The target was a DUF488 domain-containing protein.

Target sequence: MNVYTYQIAKWRKVRQKHIFPLDTTIKSGEELLAPTWNMVMGHKAGAITDEQYEDAYMDILSERYAAFPDYFEWLTELDKVALGCYCPAGKFCHRHILVKFLKEITEVNYLGEIE

Starting antibody Fv, numbered sequentially along each chain: VH: QVQLVQSGAEVKKPGSSVKVSCKASGGTLRNSAIGWVRQAPGQGLEWVGSVVVIRGTANYARKFQGRVTITADKSSNIAYMELTSLRFEDTAVYYCAREKLRKTRRGVYTSPNGMDVWGQGTTVTVSS VL: QSALTQPPSASGSPGQSVTISCTGTYNGGGRLFFVSWYQQHAGKVPKLMIFESSKRPSGVPDRFSGSKSGNTASLTVSGLQAEDEADYYCSSLVLKEKTQVFGGGTKLTVL

Structure prediction before any mutation:
């Protein structure tokens, strides 16, 4: 599985490279890949650290992986995918944690951010 | 309250096979996985494998891949573990244990709940 | 050779607290998923003490608590009692293989 990350606004560059864009945001994206509203708000408010956010999101993903195996089977069979969020390149973002999670369930070649 | 009762002790020669049974009473295994865990004398717990009873889907630790077969008969409420090509280091107590599953909307059972009911253990001795 | 590392022993006096660690080492520092802890008295079958990293089954005293952060889980036994002397094992789910692994075990001695 060849995995990239990208900012949602750059979706045209992703398609131009023949990479499948996946929106991972709460409102418009893949629900099974998105963080929860509560953890996003808790992190923005300073109520949880980056490490606590990563632990919570990884646990949620593992629960979804167990509950929805057909979805993750479909996902992991994609050849080239880009994981999208609104966050700027280089900032702390759930899409980078999602790459770490995908490495726990399949062979992943992370090829970086699409500029 | 589910209880697990295992078959009796076995003495086997190297190169032979053993099949241990695990029968549930006081409830059904339908919504469960049955895990198999062994413990050699004076040693720790070692996970062998499991079967999701309703689906018959089995998973095995890499160490046992190719030598172990774990099955379940949901009509009789019995699970089995068969270990082939026995070696002296296979001498251990073999436990079966239940792990409760949750049914998803798509009918898939998952198991985050740990092994909460254990059989009494079956001693398998490999001796020449 | 265990993919989960536990200290081989731990000890404490009655009334004290003891913490047993469990650290994932498979895949170069393996993250733990769905951690469970098991207690085994000498000659007895294992008993589930903690599941889902921090939850207690019915009938397990609240002086047993579990936590997890990344690749390390902890079992804390507070208010140590003589009957807590046992072997303790952690376990984790291996998501990719849909298998489980146990730690090597910790012998807890109450002094």
């Amino acid at each position: 599985m060849n995995v990239y990350t990208y900012q949602i606004a750059k979706w045209r560059k992703v398609r131009q490279k023949h990479i499948f864009p996946l929106d991972t945001t709460i409102k418009s994206g893949e629900e099974l890949l998105a963080p929860t509203w509560n953890m996003v708000m808790g992190h923005k408010a300073g109520a949880i650290t980056d490490e606590q956010y990563e632990d919570a999101y990884m646990d949620i993903l593992s629960e979804r992986y167990a509950a929805f195996p057909d979805y993750f089977e479909w996902l992991t069979e994609l050849d080239k995918v880009a994981l999208g969020c609104y966050c700027p390149a280089g900032k702390f973002c759930h899409r980078h944690i999602l790459v770490k999670f995908l490495k726990e369930i399949t062979e992943v070649n992370y090829l970086g951010e699409i500029e | 309250q589910v209880q697990l009762v295992q078959s009796g002790a076995e003495v086997k020669k190297p190169g032979s096979s053993v099949k241990v049974s695990c029968k549930a009473s006081g409830g059904t295994l339908r919504n469960s996985a049955i895990g198999w865990v062994r413990q050699a004398p004076g040693q720790g717990l070692e996970w062998v494998g499991s079967v999701v009873v309703i689906r018959g889907t089995a998973n095995y630790a890499r160490k046992f891949q190719g030598r172990v077969t774990i099955t379940a008969d949901k009509s009789s409420n019995i699970a089995y573990m068969e270990l082939t090509s026995l070696r002296f280091e296979d001498t251990a107590v073999y436990y079966c244990a239940r792990e409760k599953l949750r049914k998803t909307r798509r009918g898939v059972y998952t198991s985050p709940n740990g092994m909460d009911v254990w059989g009494q253990g079956t001693t398998v001795t490999v001796s020449s | 050779q265990s993919a989960l590392t536990q200290p081989p022993s731990a000890s404490g006096s009655p009334g004290q607290s003891v913490t047993i660690s469990c650290t994932g080492t498979y895949n170069g520092g393996g993250r733990l998923f769905f951690v469970s802890w098991y207690q085994q008295h000498a000659g007895k079958v294992p008993k589930l003490m903690i599941f889902e990293s921090s939850k207690r089954p019915s009938g397990v005293p609240d002086r047993f608590s579990g936590s997890k952060s990344g690749n390390t889980a902890s079992l804390t036994v507070s208010g140590l009692q003589a009957e807590d002397e046992a072997d303790y094992y952690c376990s984790s789910l291996v998501l990719k293989e849909k298998t489980q692994v146990f730690g090597g075990g910790t012998k807890l001695t109450v002094l």

All structures and outcomes described here were predicted by computation, and none was measured.

## Mutant 1

Heavy-chain T104I + light-chain R31L ranked far lower than the starting sequence, and its position on the target was uncertain. T104, in CDR-H3, had rested on target A67. R31, in CDR-L1, had formed a salt bridge with target D55 and lain against M58. Leucine cannot pair with an acid, which may have contributed, but the two mutations were not separated.

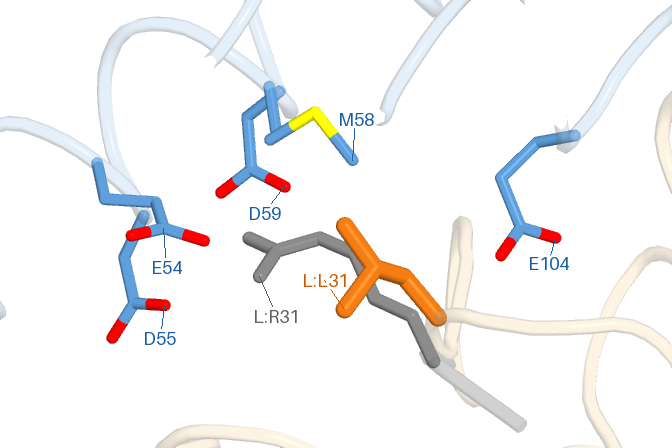
Light-chain R31L on the parent's pose near target D55 and M58, with the old side chain gray, the new one orange and target residues blue. These views use one predicted model apiece and draw its polar contacts as dashes; the discussion ignores those that don't recur across predictions.

## Mutant 2

Heavy-chain V108W + T110I + light-chain F34I also ranked far below the parent sequence. In CDR-H3, V108 had touched target P69, and T110 had touched target A66 and A67. F34, in CDR-L1, had covered target S62. The mutations added bulk to one loop and took a flat ring from the other, and no reliable complex emerged to show which mattered.

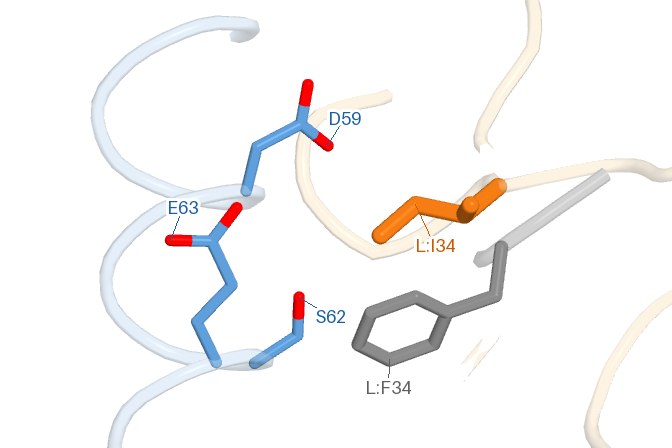
Light-chain F34I on the parent's pose, with target D59, S62 and E63.

## Mutant 3

With heavy-chain V108L + light-chain R31F + F34Y, the design ranked lower. Leucine and tyrosine were modest changes at the contacts with target P69 and S62, whereas phenylalanine removed the charge that had paired with target D55. That loss was a plausible cause, although the binding geometry was unresolved.

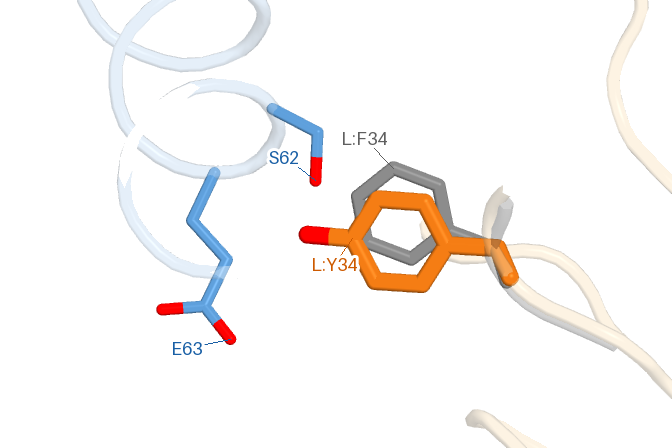
Light-chain F34Y on the parent's pose, with target S62 and E63.

## Mutant 4

Light-chain R31A + L95Q ranked much lower and could not be placed reliably. L95, in CDR-L3, had sat against a hydrophobic patch formed by target Y65, F101 and I105. Glutamine's polar amide is a poor match for such a surface, and alanine gave up the salt bridge to target D55. Either could have been costly.

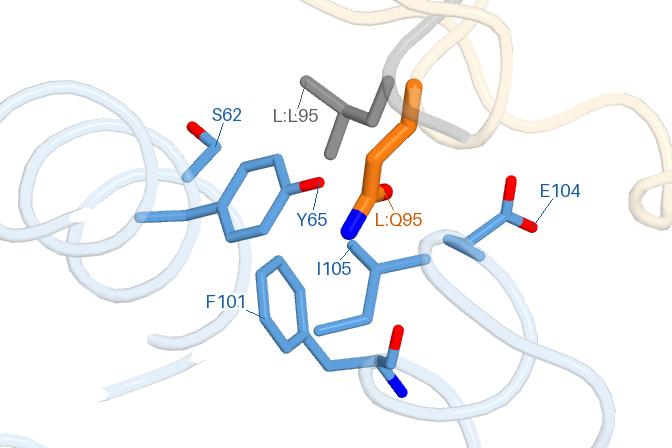
Light-chain L95Q on the parent's pose, with target Y65, F101 and I105.

## Mutant 5

The single mutation heavy-chain T110Y ranked lower than the parent sequence. Threonine had lain against target A66 and A67, where short side chains let the loop approach the helix closely. A tyrosine ring may have been too large there, though the mutant's placement was too uncertain to confirm crowding.

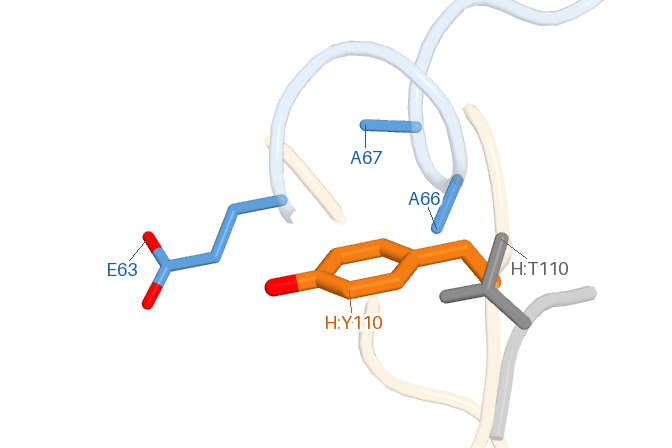
Heavy-chain T110Y, with target E63, A66 and A67.

## Mutant 6

Heavy-chain R105S + V108L + light-chain L93V ranked higher and became the parent sequence. Neither position 105 in CDR-H3 nor position 93 in CDR-L3 touched the target consistently, before or after. L108 lost valine's contact with target P69, heavy-chain T110 loosened from target A66, and light-chain E52 came near the like-charged target E63. These contacts did not explain the gain, which might have reflected loop shape.

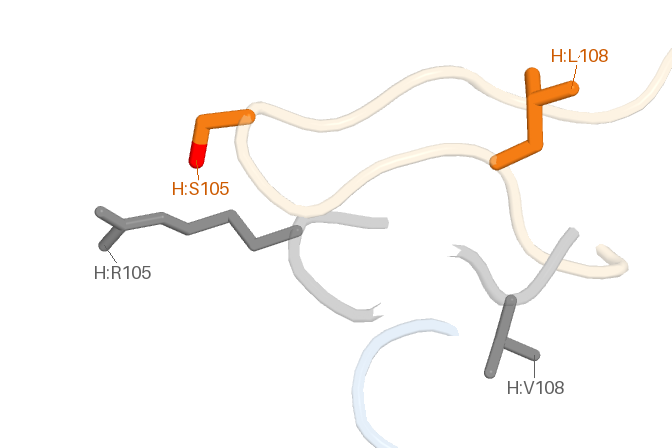
Heavy-chain V108L and R105S, with the old binder superposed on the new pose and no target residue close enough to draw.

## Mutant 7

Heavy-chain T110S + light-chain N27K + L95I ranked far lower, with no dependable binding geometry. T110 had only grazed target A66, and N27, in CDR-L1, had only grazed target E104. L95 had been more fully engaged, against target Y65, F101 and I105. Isoleucine is equally hydrophobic but branches nearer the backbone, so a poorer fit was one possible cause.

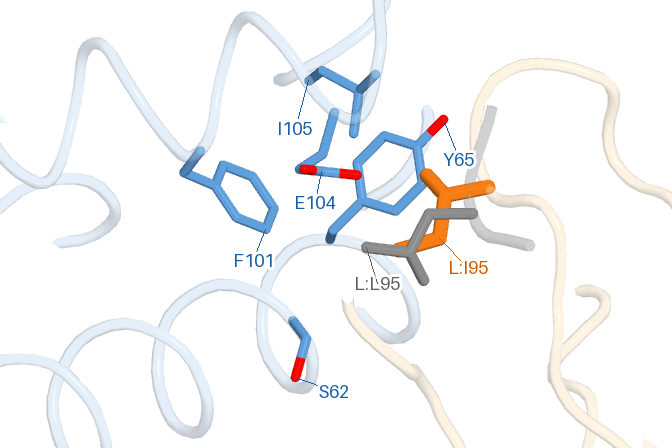
Light-chain L95I, with target Y65, F101 and I105.

## Mutant 8

Light-chain L95Y + K96F ranked far below the parent sequence. K96, in CDR-L3, had formed a backbone-to-backbone hydrogen bond with target E104, lain along E104, I105 and T106, and made a salt bridge with target E107. The two rings removed that charge and enlarged the neighbouring residue on the hydrophobic patch. Both changes may have hurt, but the model left the complex unresolved.

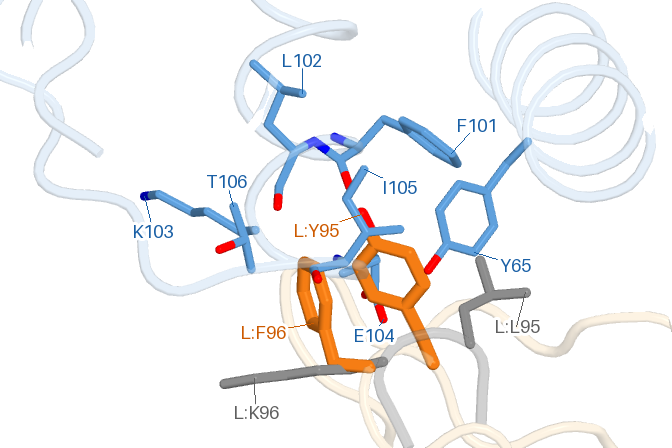
Light-chain L95Y + K96F on the parent's pose, with target Y65, F101, E104, I105 and T106.

## Mutant 9

On its own, light-chain F34S ranked far lower. The phenylalanine ring had spanned target S62 and E63, and serine is too small to cover the same stretch of helix. Although the mutant could not be positioned reliably, the result suggested that the ring mattered even against polar residues.

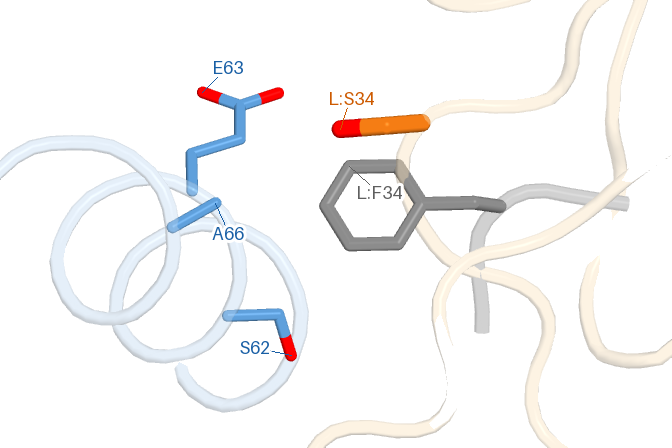
Light-chain F34S, with target S62, E63 and A66.

## Mutant 10

Heavy-chain Y109V + light-chain K96N ranked much lower and gave an uncertain complex. Y109, in CDR-H3, had lain over target A66 and A67, and valine offers less surface. Asparagine lacks both the reach and the charge with which lysine had met target E107. Their separate effects were unknown.

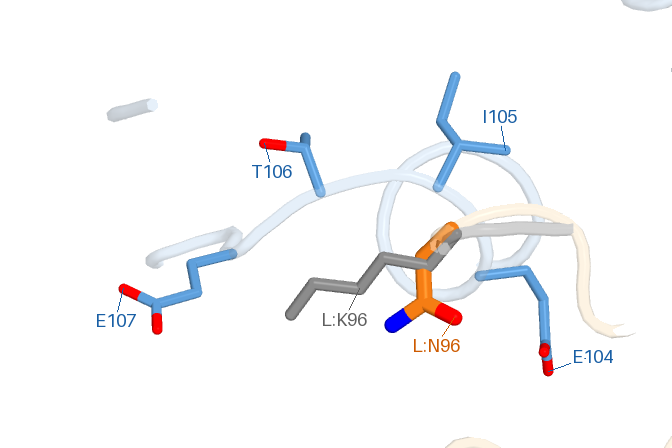
Light-chain K96N, with target E104, I105, T106 and E107.

## Mutant 11

The combination heavy-chain Y109F + T110S + light-chain R31S ranked far lower. The heavy-chain mutations removed only a hydroxyl and a methyl group near target A66, whereas R31S removed the long, charged side chain that had reached target D55 and M58. R31S was thus the likeliest cause, though it was not isolated and the new contacts could not be established.

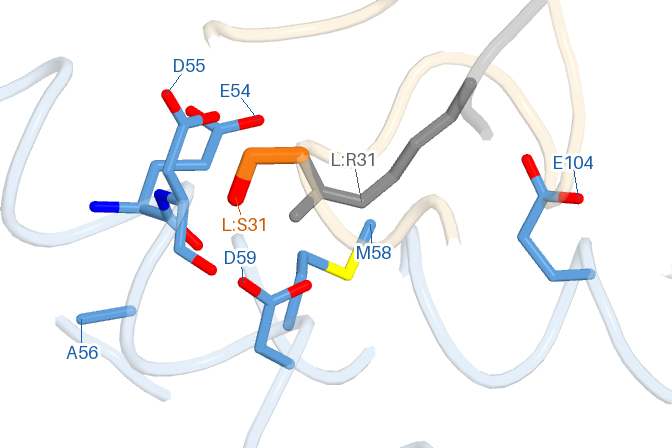
Light-chain R31S on the parent's pose, with target E54, D55, M58 and D59.

## Mutant 12

Heavy-chain R102Y + light-chain R31M + F34I ranked far below the parent sequence, without a well-defined placement. R102, in CDR-H3, had brushed target E63. Methionine kept much of the length of R31 but could not form a salt bridge with target D55, and isoleucine replaced the ring over target S62 and E63. Losing two positive charges beside an acidic helix may have been part of the cost.

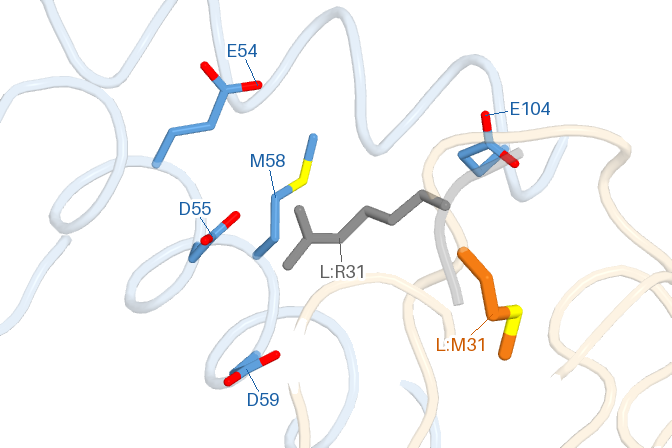
Light-chain R31M, with target E54, D55, M58 and D59.

## Mutant 13

Light-chain L95R alone ranked far lower. It put a long, charged side chain where leucine had met target Y65, F101 and I105, and the antibody no longer docked consistently. Together with the glutamine, isoleucine and tyrosine mutants, this suggested that the patch favored both the nonpolar character and the shape of leucine.

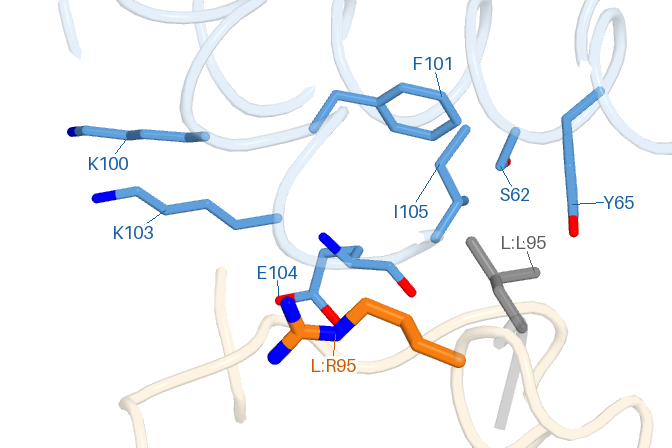
Light-chain L95R on the parent's pose, with target Y65, F101, E104 and I105.

## Mutant 14

Light-chain K96Q ranked lower than the parent sequence. Glutamine still touched target I105, but the salt bridge to E107, the backbone hydrogen bond with E104 and the packing against E104 and T106 were gone. Because glutamine has the same backbone groups, lysine's side chain probably helped hold the loop where that hydrogen bond could form.

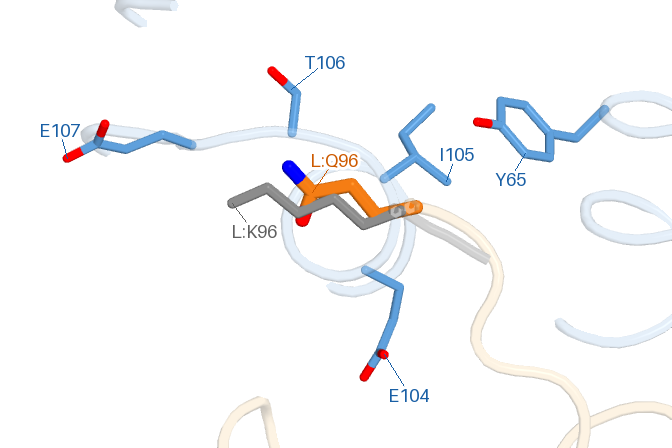
Light-chain K96Q, with target E104, I105, T106 and E107.

## Mutant 15

Heavy-chain Y109F + P112F ranked higher and was carried forward. F109 kept tyrosine's contacts with target A66 and A67 and also reached P69. In CDR-H3, P112 had made no lasting contact, whereas F112 lay against target A66. Light-chain L95 also gained a backbone hydrogen bond to target Y65. Fuller nonpolar coverage of the target's alanines probably helped, although neither mutation was tested alone.

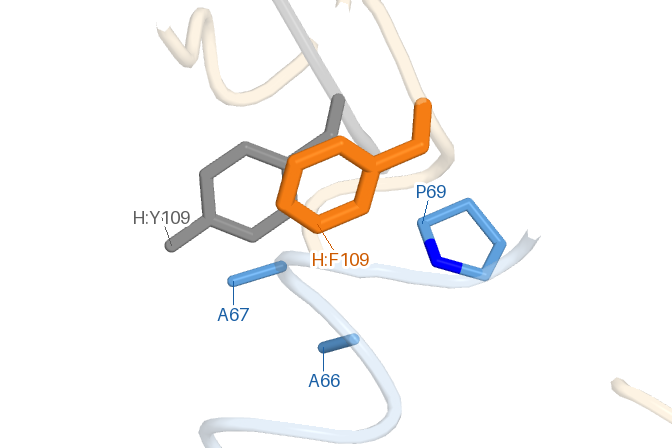
Heavy-chain Y109F, with target A66, A67 and P69.

## Mutant 16

Heavy-chain L101P ranked higher and became the parent sequence. Neither leucine nor proline at this CDR-H3 position engaged the target. However, heavy-chain S105 gained a backbone-to-backbone hydrogen bond with target A67 and a contact with target F68, while heavy-chain F112 extended to target Y65. Proline restricts the backbone and may have steadied the loop in a better-fitting shape.

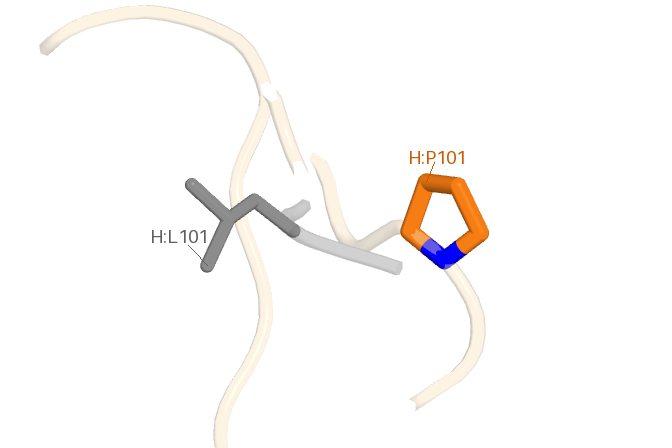
Heavy-chain L101P, with no target residue close enough to draw.

## Mutant 17

Heavy-chain T104I + F112I + light-chain G28S ranked far lower. I104 still touched target A67, but I112 kept only target A66 and lost Y65. In CDR-L1, S28 lacked glycine's slight contact with target E104. The hydrogen bond from heavy-chain S105 to target A67 and the salt bridge from heavy-chain R106 to target D70 also disappeared. CDR-H3 appeared to have loosened, though no single mutation could be held responsible.

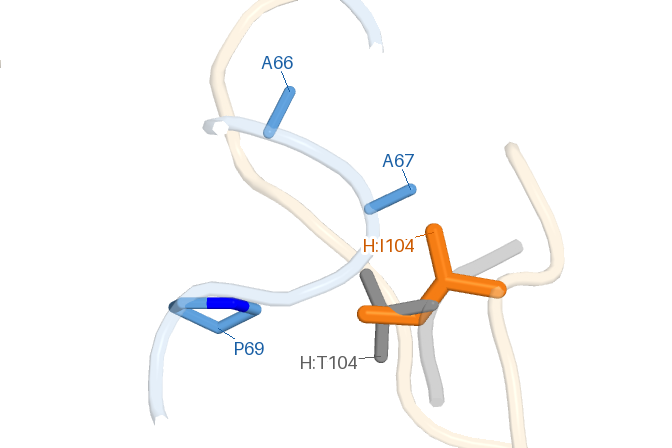
Heavy-chain T104I, with target A66, A67 and P69.

## Best design and target preferences

Mutant 16 was the best design overall, ranking far higher than the starting sequence with a confidently predicted interface. It carried heavy-chain L101P + R105S + V108L + Y109F + P112F and light-chain L93V.

Final sequence: VH: QVQLVQSGAEVKKPGSSVKVSCKASGGTLRNSAIGWVRQAPGQGLEWVGSVVVIRGTANYARKFQGRVTITADKSSNIAYMELTSLRFEDTAVYYCAREKPRKTSRGLFTSFNGMDVWGQGTTVTVSS VL: QSALTQPPSASGSPGQSVTISCTGTYNGGGRLFFVSWYQQHAGKVPKLMIFESSKRPSGVPDRFSGSKSGNTASLTVSGLQAEDEADYYCSSVVLKEKTQVFGGGTKLTVL

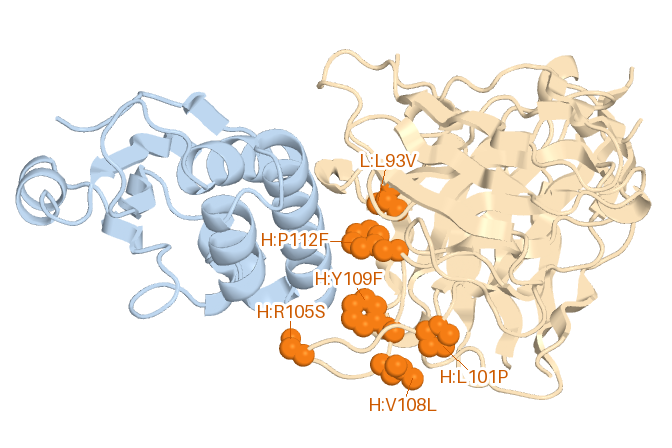
The final complex, with the target pale blue, the binder pale orange and side chains that differ from the start as orange spheres.

The predictions favored keeping the light-chain contacts. L95 suited the target's Y65, F101 and I105 patch, and K96 supplied length and positive charge toward target E107; single mutations at either position ranked lower. Aromatic rings covered the target surface, with light-chain F34 over S62 and E63 and F33 over S62 and E104. Light-chain R31 paired with target E54 and D55, and every mutant lacking it ranked lower, though always with other mutations present. In the light-chain framework, which was not varied, K68 paired with target D59, while S69 and G70 hydrogen-bonded to target D55.

The gains came with CDR-H3 mutations, around target residues 65 to 70. There the predictions favored heavy-chain P101, probably for loop shape, and a design with F109 and F112, of which F112 remained against target Y65 and A66 in the final model. Heavy-chain R102 and T104 touched target A66 and A67 respectively, the S105 backbone bonded to target A67, and R106 paired with target D70.

The predictions argued against neutralizing light-chain R31 or K96, shrinking light-chain F34, changing the shape or polarity of light-chain L95, and placing a bulky ring at heavy-chain position 110.